Designing a small binder for a VapC9 PIN-like protein

The target is a VapC9 PIN-like domain-containing protein from Nitrosopumilaceae, and the sequence used may be just one domain of it. The site spans helices and a neighboring stretch of loop and strand, mixing charged side chains, nonpolar patches and exposed backbone.

The target sequence: MARVVCDTSFLIHLATRRIHNIDSLEAEVGQVRFAVPLQVVSELRGLRRDPARSAGAGAALERAAPMERIKIPGDTADGALAAHAGSGVIIATMDRGLKRRVREAGGSVMSFHGDRIVLETH

The starting binder, 64 residues long: QSEEEISEEEREDMRELMIILHRLSRRARAEGGMSPELIEYLRAAFRNNFKDYMTEDEFFALLQ

This is the structural model for those sequences.
């Protein structure tokens, strides 16, 4: 079983795409259980107030509704996720800067490659 | 951060979650009933976010 902690960018992508490889992904990494930090939920709610971002943020909030909420230390979503990253932690993100910070902390990155979700190697 | 601030954030999240779940349930009933996919979505939301606070029967009763 792989617990995967999502950032905002990943959730917006997840909400707007069909995943074509969930079975093969779970064969590689075990059963996937997504979790979402409260800071990420708060960021998505804030994006609902921006007309250009509102529809994507709303879809992400709906997609995240069944996910486990987690509390991690930190004031911002990116800061909290980077500080949470470490050996055995998988962070799902589309943001190249956050990917780099997660890898530097010893964590693993999961991301979209087209319409597939992949556990990225360094 | 105080525990009150953390509790307030969690309460706000649970309130906003219930609004989303209730809207989806009302839409499904208006369209002829809940699909198996929606039922599993709701059960996952219950297991992950509400099971410590109510029974599954109580959860679904709130979504009527």
């Amino acid at each position: 079983m792989a617990r995967v902690v999502c950032d905002t960018s990943f959730l917006i992508h997840l909400a707007t795409r069909r995943i074509h490889n969930i079975d093969s992904l779970e064969a590689e990494v075990g059963q996937v259980r997504f979790a979402v930090p409260l800071q990420v939920v708060s960021e998505l709610r804030g994006l609902r107030r921006d007309p250009a971002r509102s529809a994507g943020a709303g879809a992400a909030l709906e997609r995240a509704a069944p996910m486990e909420r987690i509390k991690i230390p930190g004031d911002t979503a990116d800061g909290a996720l980077a500080a949470h990253a470490g050996s055995g932690v998988i962070i799902a993100t589309m943001d190249r800067g956050l990917k780099r910070r997660v890898r530097e902390a010893g964590g693993s990155v999961m991301s979209f490659h087209g319409d597939r979700i992949v556990l990225e190697t360094h | 951060q105080s525990e009150e601030e953390i509790s307030e954030e969690e309460r706000e999240d649970m309130r906003e979650l219930m609004i989303i779940l209730h809207r989806l349930s009302r839409r499904a009933r208006a369209e002829g009933g809940m699909s198996p996919e929606l039922i599993e979505y709701l059960r996952a939301a219950f297991r992950n976010n509400f099971k410590d606070y109510m029974t599954e029967d109580e959860f679904f009763a709130l979504l009527q």

The binder's first helix lies across the target's Leu38, Arg45, Leu61, Glu62, Ala65 and Arg69, while its second meets the stretch around the target's Pro66. Every structure and change in binding here is computed, not measured. Each mutant is made from the best binder so far, the baseline, and compared with it.

The binder's Ile6 has no steady contact, while its Asp13 rests on the target's Leu38 and forms salt bridges with the target's Arg45 and Arg69. Is Ile6 to Glu with Asp13 to Glu a help, a hindrance, or neither? A large hindrance, the prediction says. No reliable bound structure emerges, so contacts cannot explain the loss, and neither mutation can be singled out.

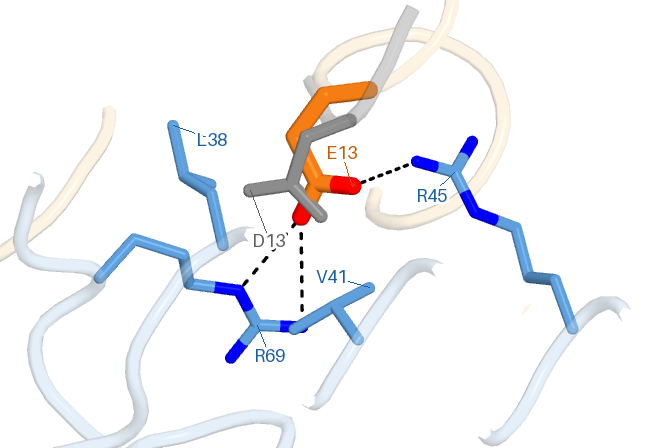
Asp13 to Glu near the target's Leu38, Val41, Arg45 and Arg69, with the old side chain gray, the new one orange and target residues blue. The close-ups each come from a single predicted structure, whose polar contacts are dashed; some don't hold up in repeat predictions, and the text doesn't count them.

The binder's Glu16 lies against the target's Arg45. Does Glu16 to Leu make binding tighter, looser, or the same? Much looser, as modelled. Leucine touches the target's Arg45 and Leu61, and the binder's Asp13 loses its salt bridge to Arg45. The larger nonpolar group may disturb the local fit, but added contact evidently does not guarantee a predicted gain.

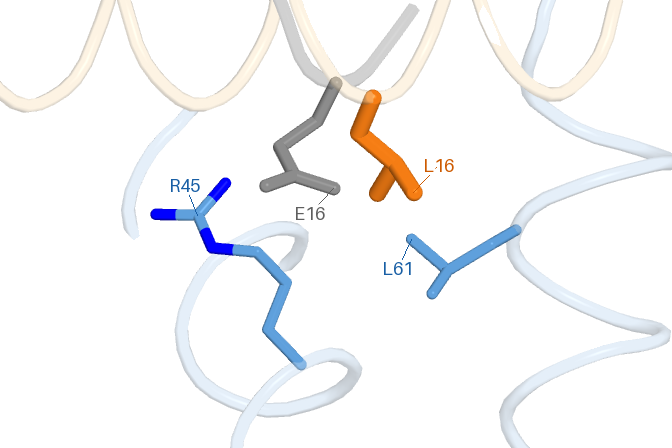
Glu16 to Leu beside the target's Arg45 and Leu61.

Is Asp13 to Thr, by itself, good or bad for binding, given the aspartate's place between the target's arginines? It is predicted to be very bad. Threonine touches the target's Val41 and hydrogen-bonds to its Arg45, but cannot form salt bridges. Contacts shift farther along too, with the binder's Arg23 losing its pairing with the target's Glu62. The missing negative charge is a likely cause.

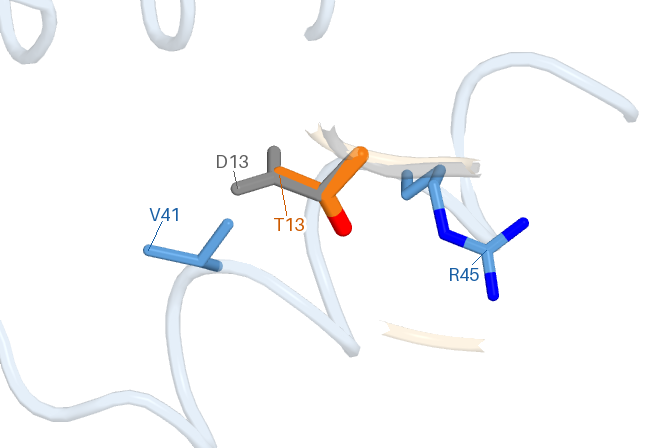
Asp13 to Thr near the target's Val41 and Arg45, with the old binder laid onto the new pose.

The binder's Leu17 sits against the target's Ala65 and Arg69. Is Leu17 to Thr worth it? Probably, yes: a gain in binding is predicted. Threonine keeps the Ala65 contact and hydrogen-bonds to Arg69, although the binder's Asn49 loses its bond to that arginine's backbone. A smaller, partly polar side chain plausibly suits this charged neighborhood. Thr17 joins the baseline.

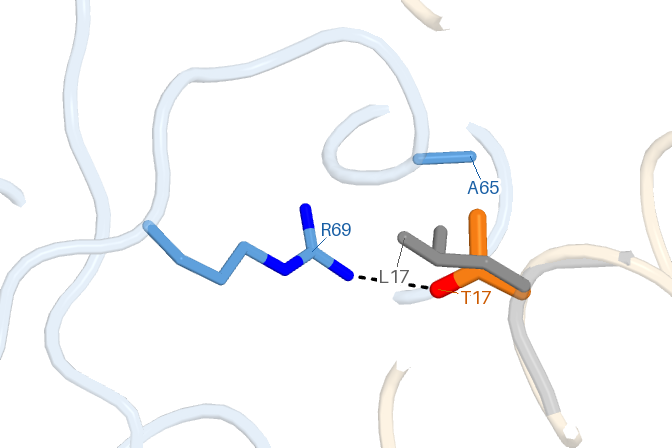
Leu17 to Thr beside the target's Ala65 and Arg69.

The binder's Arg23 pairs with the target's Glu62, and its Ala45, on the second helix, touches the target's Pro66. Would Arg23 to Lys with Ala45 to Ile be worth keeping? No, predicted binding declines steeply, and the binder finds no convincing placement. Lysine preserves the charge, while isoleucine adds bulk at a close contact, so crowding is possible, though the two effects cannot be separated.

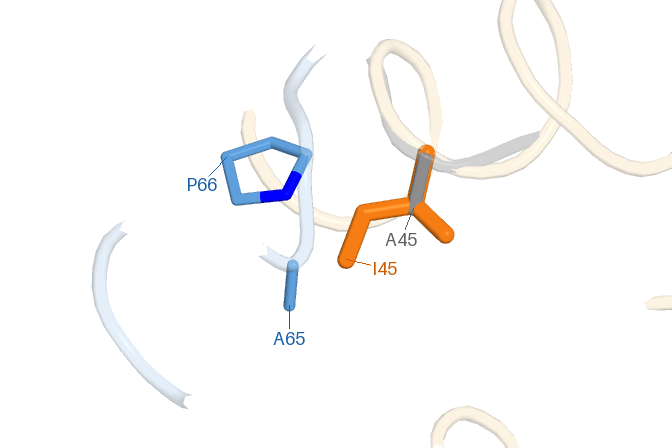
Ala45 to Ile beside the target's Ala65 and Pro66.

In this baseline the binder's Leu24 touches the target's Glu62, and its Ala45 still meets the target's Pro66. What is your verdict on Leu24 to Val with Ala45 to Arg: help, hindrance, or neither? A severe predicted hindrance, again without a trustworthy complex. Both mutants that enlarge Ala45 fare badly, suggesting little room there, but each carries a second mutation.

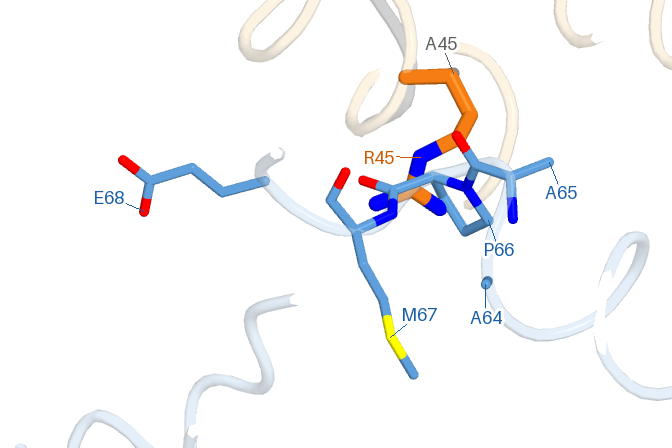
Ala45 to Arg near the target's Ala64 through Glu68, with the mutant laid onto the earlier design's pose.

The binder's Glu10 lies on the target's Leu38 and forms a salt bridge with the target's Lys71. Take Glu10 to Val together with Leu24 to Lys, opposite the target's Glu62: tighter, looser, or the same? Tighter, by prediction. Val10 only grazes Leu38, while Lys24 forms a salt bridge with Glu62 and the binder's Arg23 gives up its own. Lysine seems a natural partner for that acid, but the credit belongs to the pair. Both mutations enter the baseline.

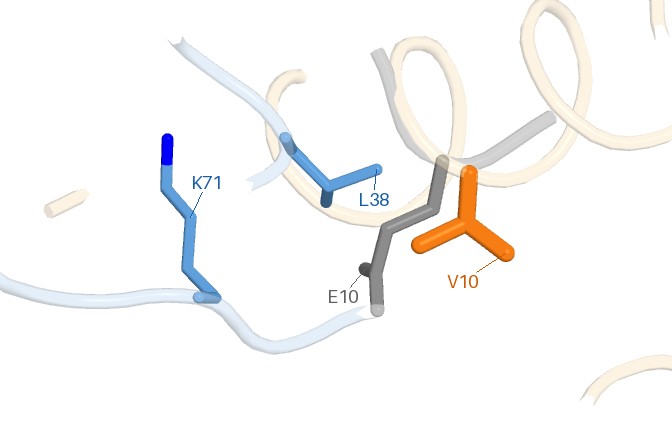
Glu10 to Val near the target's Leu38 and Lys71.

The binder's Lys24 now pairs with the target's Glu62, while its Asp52, in a loop, has no lasting contact. Is Lys24 to Ala with Asp52 to Asn good or bad? Neither, in the computed comparison. Both new residues stay clear of the target, and the binder's Tyr41 gains packing against Glu62. The Lys24 salt bridge therefore looks dispensable, at least in this combination. The baseline stays.

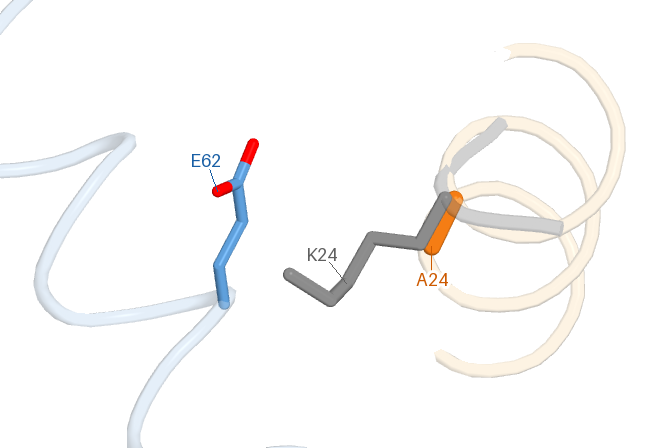
Lys24 to Ala opposite the target's Glu62.

The binder's Glu12 brushes the target's Arg45, and its Glu16 rests against it. Is Glu12 to His with Glu16 to Pro worth trying? Probably not; binding is predicted to fall sharply, with no dependable bound arrangement. Proline lacks a backbone amide hydrogen and tends to kink a helix, making it the likelier cause, though histidine is not tested alone.

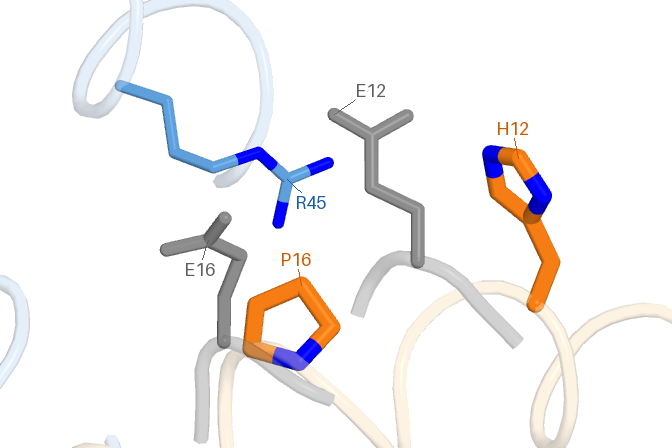
Glu16 to Pro and Glu12 to His near the target's Arg45.

The binder's Asp13 still bridges the target's Arg45 and Arg69. If Asp13 to Ser were adopted, would it be worth keeping? No, modelled binding drops a long way. Serine hydrogen-bonds to Arg69, but the salt bridges and the packing on the target's Leu38 are gone. As with threonine, a neutral hydroxyl appears to be a poor substitute for a carboxylate.

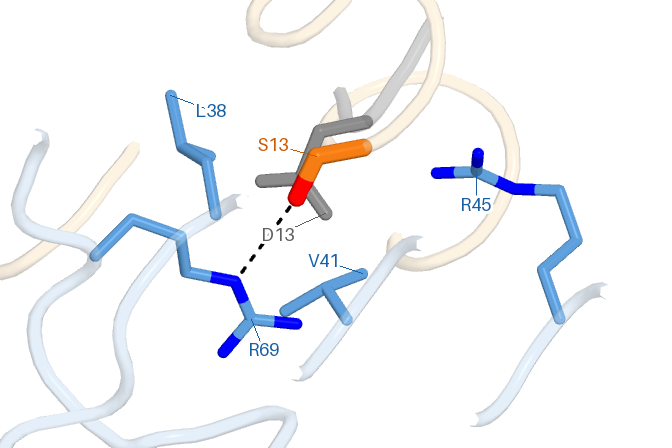
Asp13 to Ser among the target's Leu38, Val41, Arg45 and Arg69.

The binder's Glu9 leans on the target's Leu38. Is Glu9 to Ala a help, a hindrance, or neither? Neither, really, as far as the prediction goes. Alanine makes no persistent contact, which suggests that this packing contributes little. The baseline keeps its glutamate.

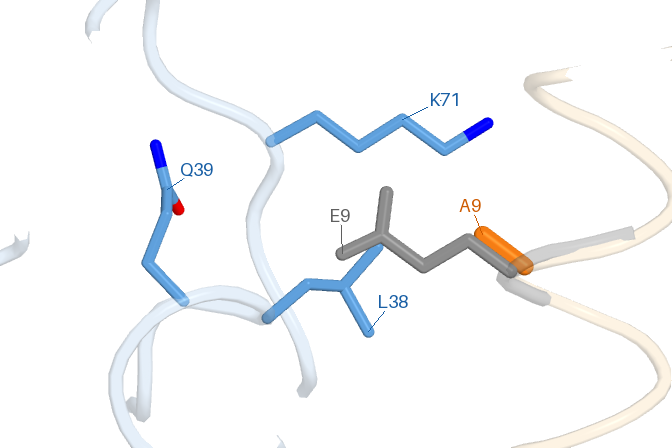
Glu9 to Ala near the target's Leu38, Gln39 and Lys71.

The binder's Asp13 faces the target's arginines, and its Lys24 pairs with the target's Glu62. Does Asp13 to Leu with Lys24 to Arg tighten binding, loosen it, or leave it alone? It is predicted to loosen it greatly. Arg24 preserves the salt bridge, while Leu13 lies against the target's Leu38, Val41 and Arg45 without pairing any charge. Given the threonine and serine results, losing the aspartate is the likelier explanation.

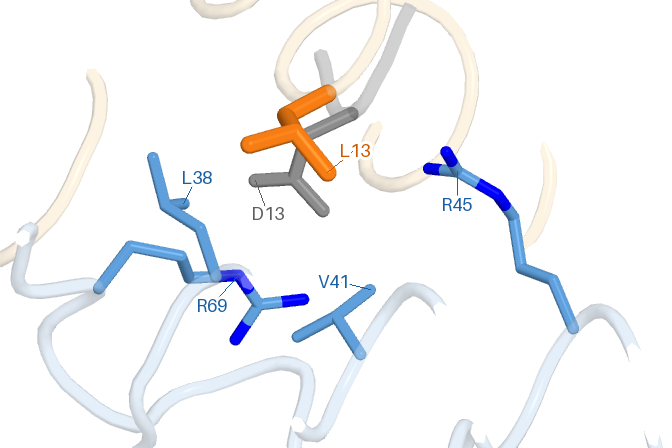
Asp13 to Leu among the target's Leu38, Val41, Arg45 and Arg69.

The binder's Glu16 touches the target's Arg45, while its Tyr41 hydrogen-bonds to the backbone of the target's Glu62 and rests on the target's Pro66. Is Glu16 to Gln with Tyr41 to Phe good or bad? Neither; predicted binding is about level. Gln16 still touches Arg45, and Phe41 loses the hydrogen bond but covers the target's Ala65 and Pro66. Unless the effects cancel, neither the charge at 16 nor the hydroxyl at 41 is essential. The baseline is unchanged.

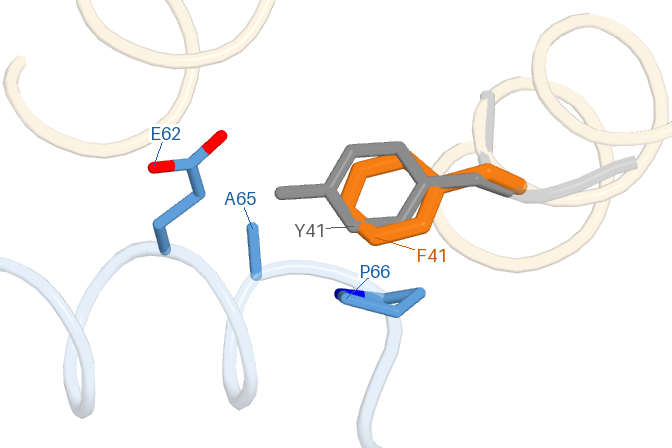
Tyr41 to Phe beside the target's Glu62, Ala65 and Pro66.

The binder's Leu21 just reaches the target's Ala65, and its Asn48 hydrogen-bonds to the backbone of the target's Pro66 while touching Met67 and Glu68 next to it. Is Leu21 to Met with Asn48 to Phe worth it? Probably not, as a large loss is expected. Met21 has no steady contact, and Phe48 lies against the target's Arg33 and Glu68. Trading a backbone hydrogen bond for a bulky ring may be responsible, though methionine could contribute.

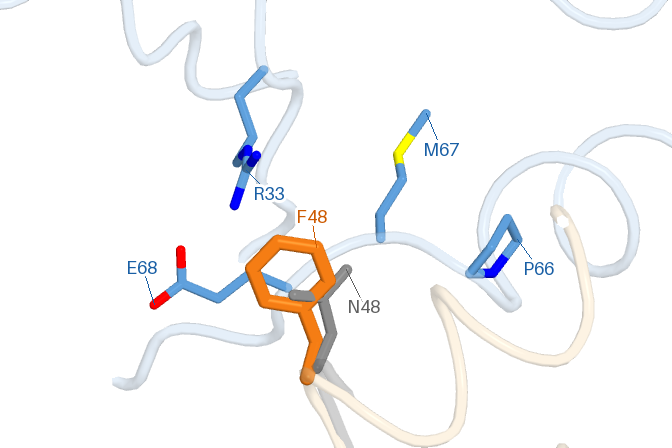
Asn48 to Phe near the target's Arg33, Pro66, Met67 and Glu68.

In the current baseline, the binder's Asn49 hydrogen-bonds to the target's backbone at Ala65, Met67 and Arg69. Would Asn49 to Ile be worth keeping? Not especially; computed binding barely changes. Isoleucine packs against Arg69 instead. The binder's Tyr41 gains contact with the target's Ala65, its Ala44 replaces its Ala45 against the target's Pro66, and its Asp13 loses the salt bridge to the target's Arg45. New packing may offset the lost bonds. The baseline keeps Asn49.

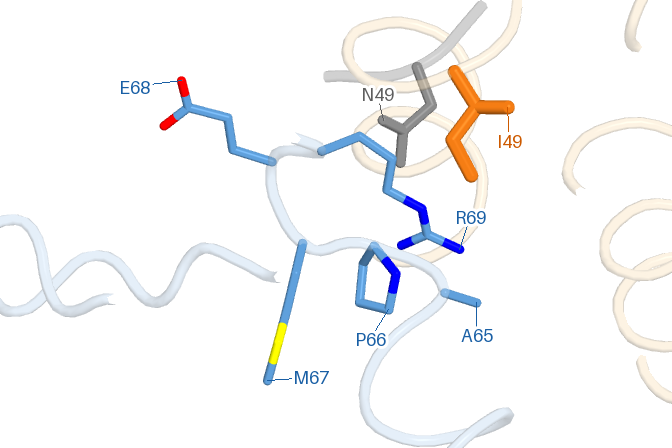
Asn49 to Ile beside the target's Ala65 through Arg69.

With the binder's Glu16 on the target's Arg45 and its Asn49 bonded to the target's backbone, is Glu16 to Val with Asn49 to Gln a help, a hindrance, or neither? A help, according to the prediction. Val16 rests on Arg45, while Gln49 keeps the backbone bond to the target's Ala65 and packs against the target's Arg69. The binder's Glu9 takes over the Arg45 salt bridge from Asp13, which moves from the target's Leu38 to its Val41. Glutamine may usefully combine packing with hydrogen bonding, but neither mutation is isolated, and the contacts do not explain why valine is accepted at 16 when leucine is not. Both are carried forward.

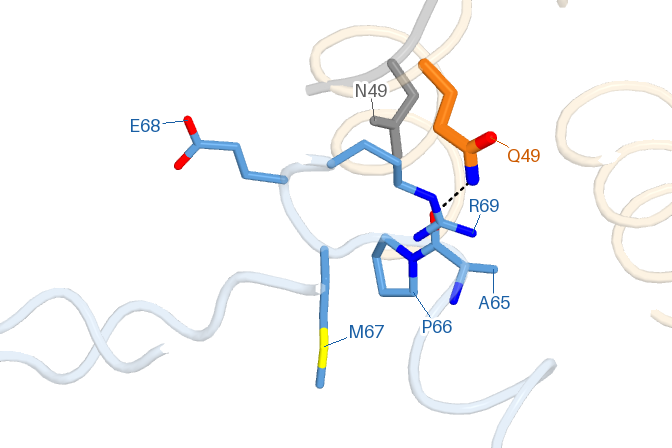
Asn49 to Gln beside the target's Ala65 through Arg69.

That mutant is the best overall, carrying Val10, Val16, Thr17, Lys24 and Gln49. It is predicted to bind far better than the starting binder, with a confidently modelled interface.

Its sequence: QSEEEISEEVREDMRVTMIILHRKSRRARAEGGMSPELIEYLRAAFRNQFKDYMTEDEFFALLQ

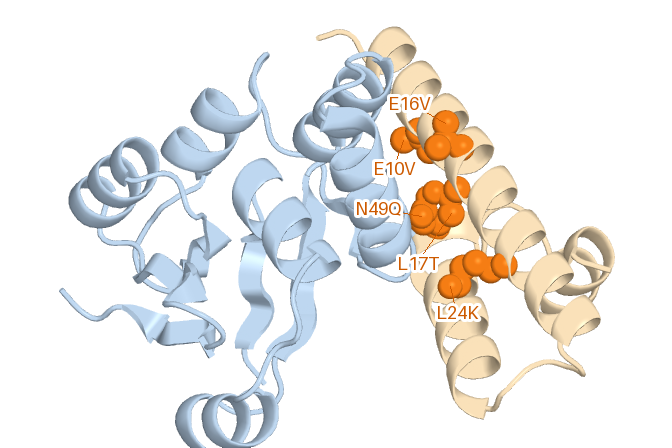
The final complex, with the target pale blue, the binder pale orange and side chains that differ from the start as orange spheres.

What does this target want? The predictions most clearly favor aspartate at binder position 13, paired with the target's Arg69. Threonine and serine there cost heavily, as do the double mutants containing leucine or glutamate. They favor threonine over leucine at 17, against the target's Ala65, although its hydrogen bond is absent from the final model. Compact valine at 16 suits the target's Arg45, at least alongside Gln49, while leucine and probably proline are best avoided. The binder's Ile20, never varied, covers the target's Leu61 and Glu62.

On the second helix, the predictions favor an aromatic ring at 41 over the target's Pro66, and side-chain amides at 48 and 49 that reach the target's backbone, though 49 also tolerates isoleucine. More tentatively, they favor keeping 45 small and avoiding a bulky ring at 48. Positions 9 and 24 appear more forgiving, each accepting alanine with little predicted change where it is tried.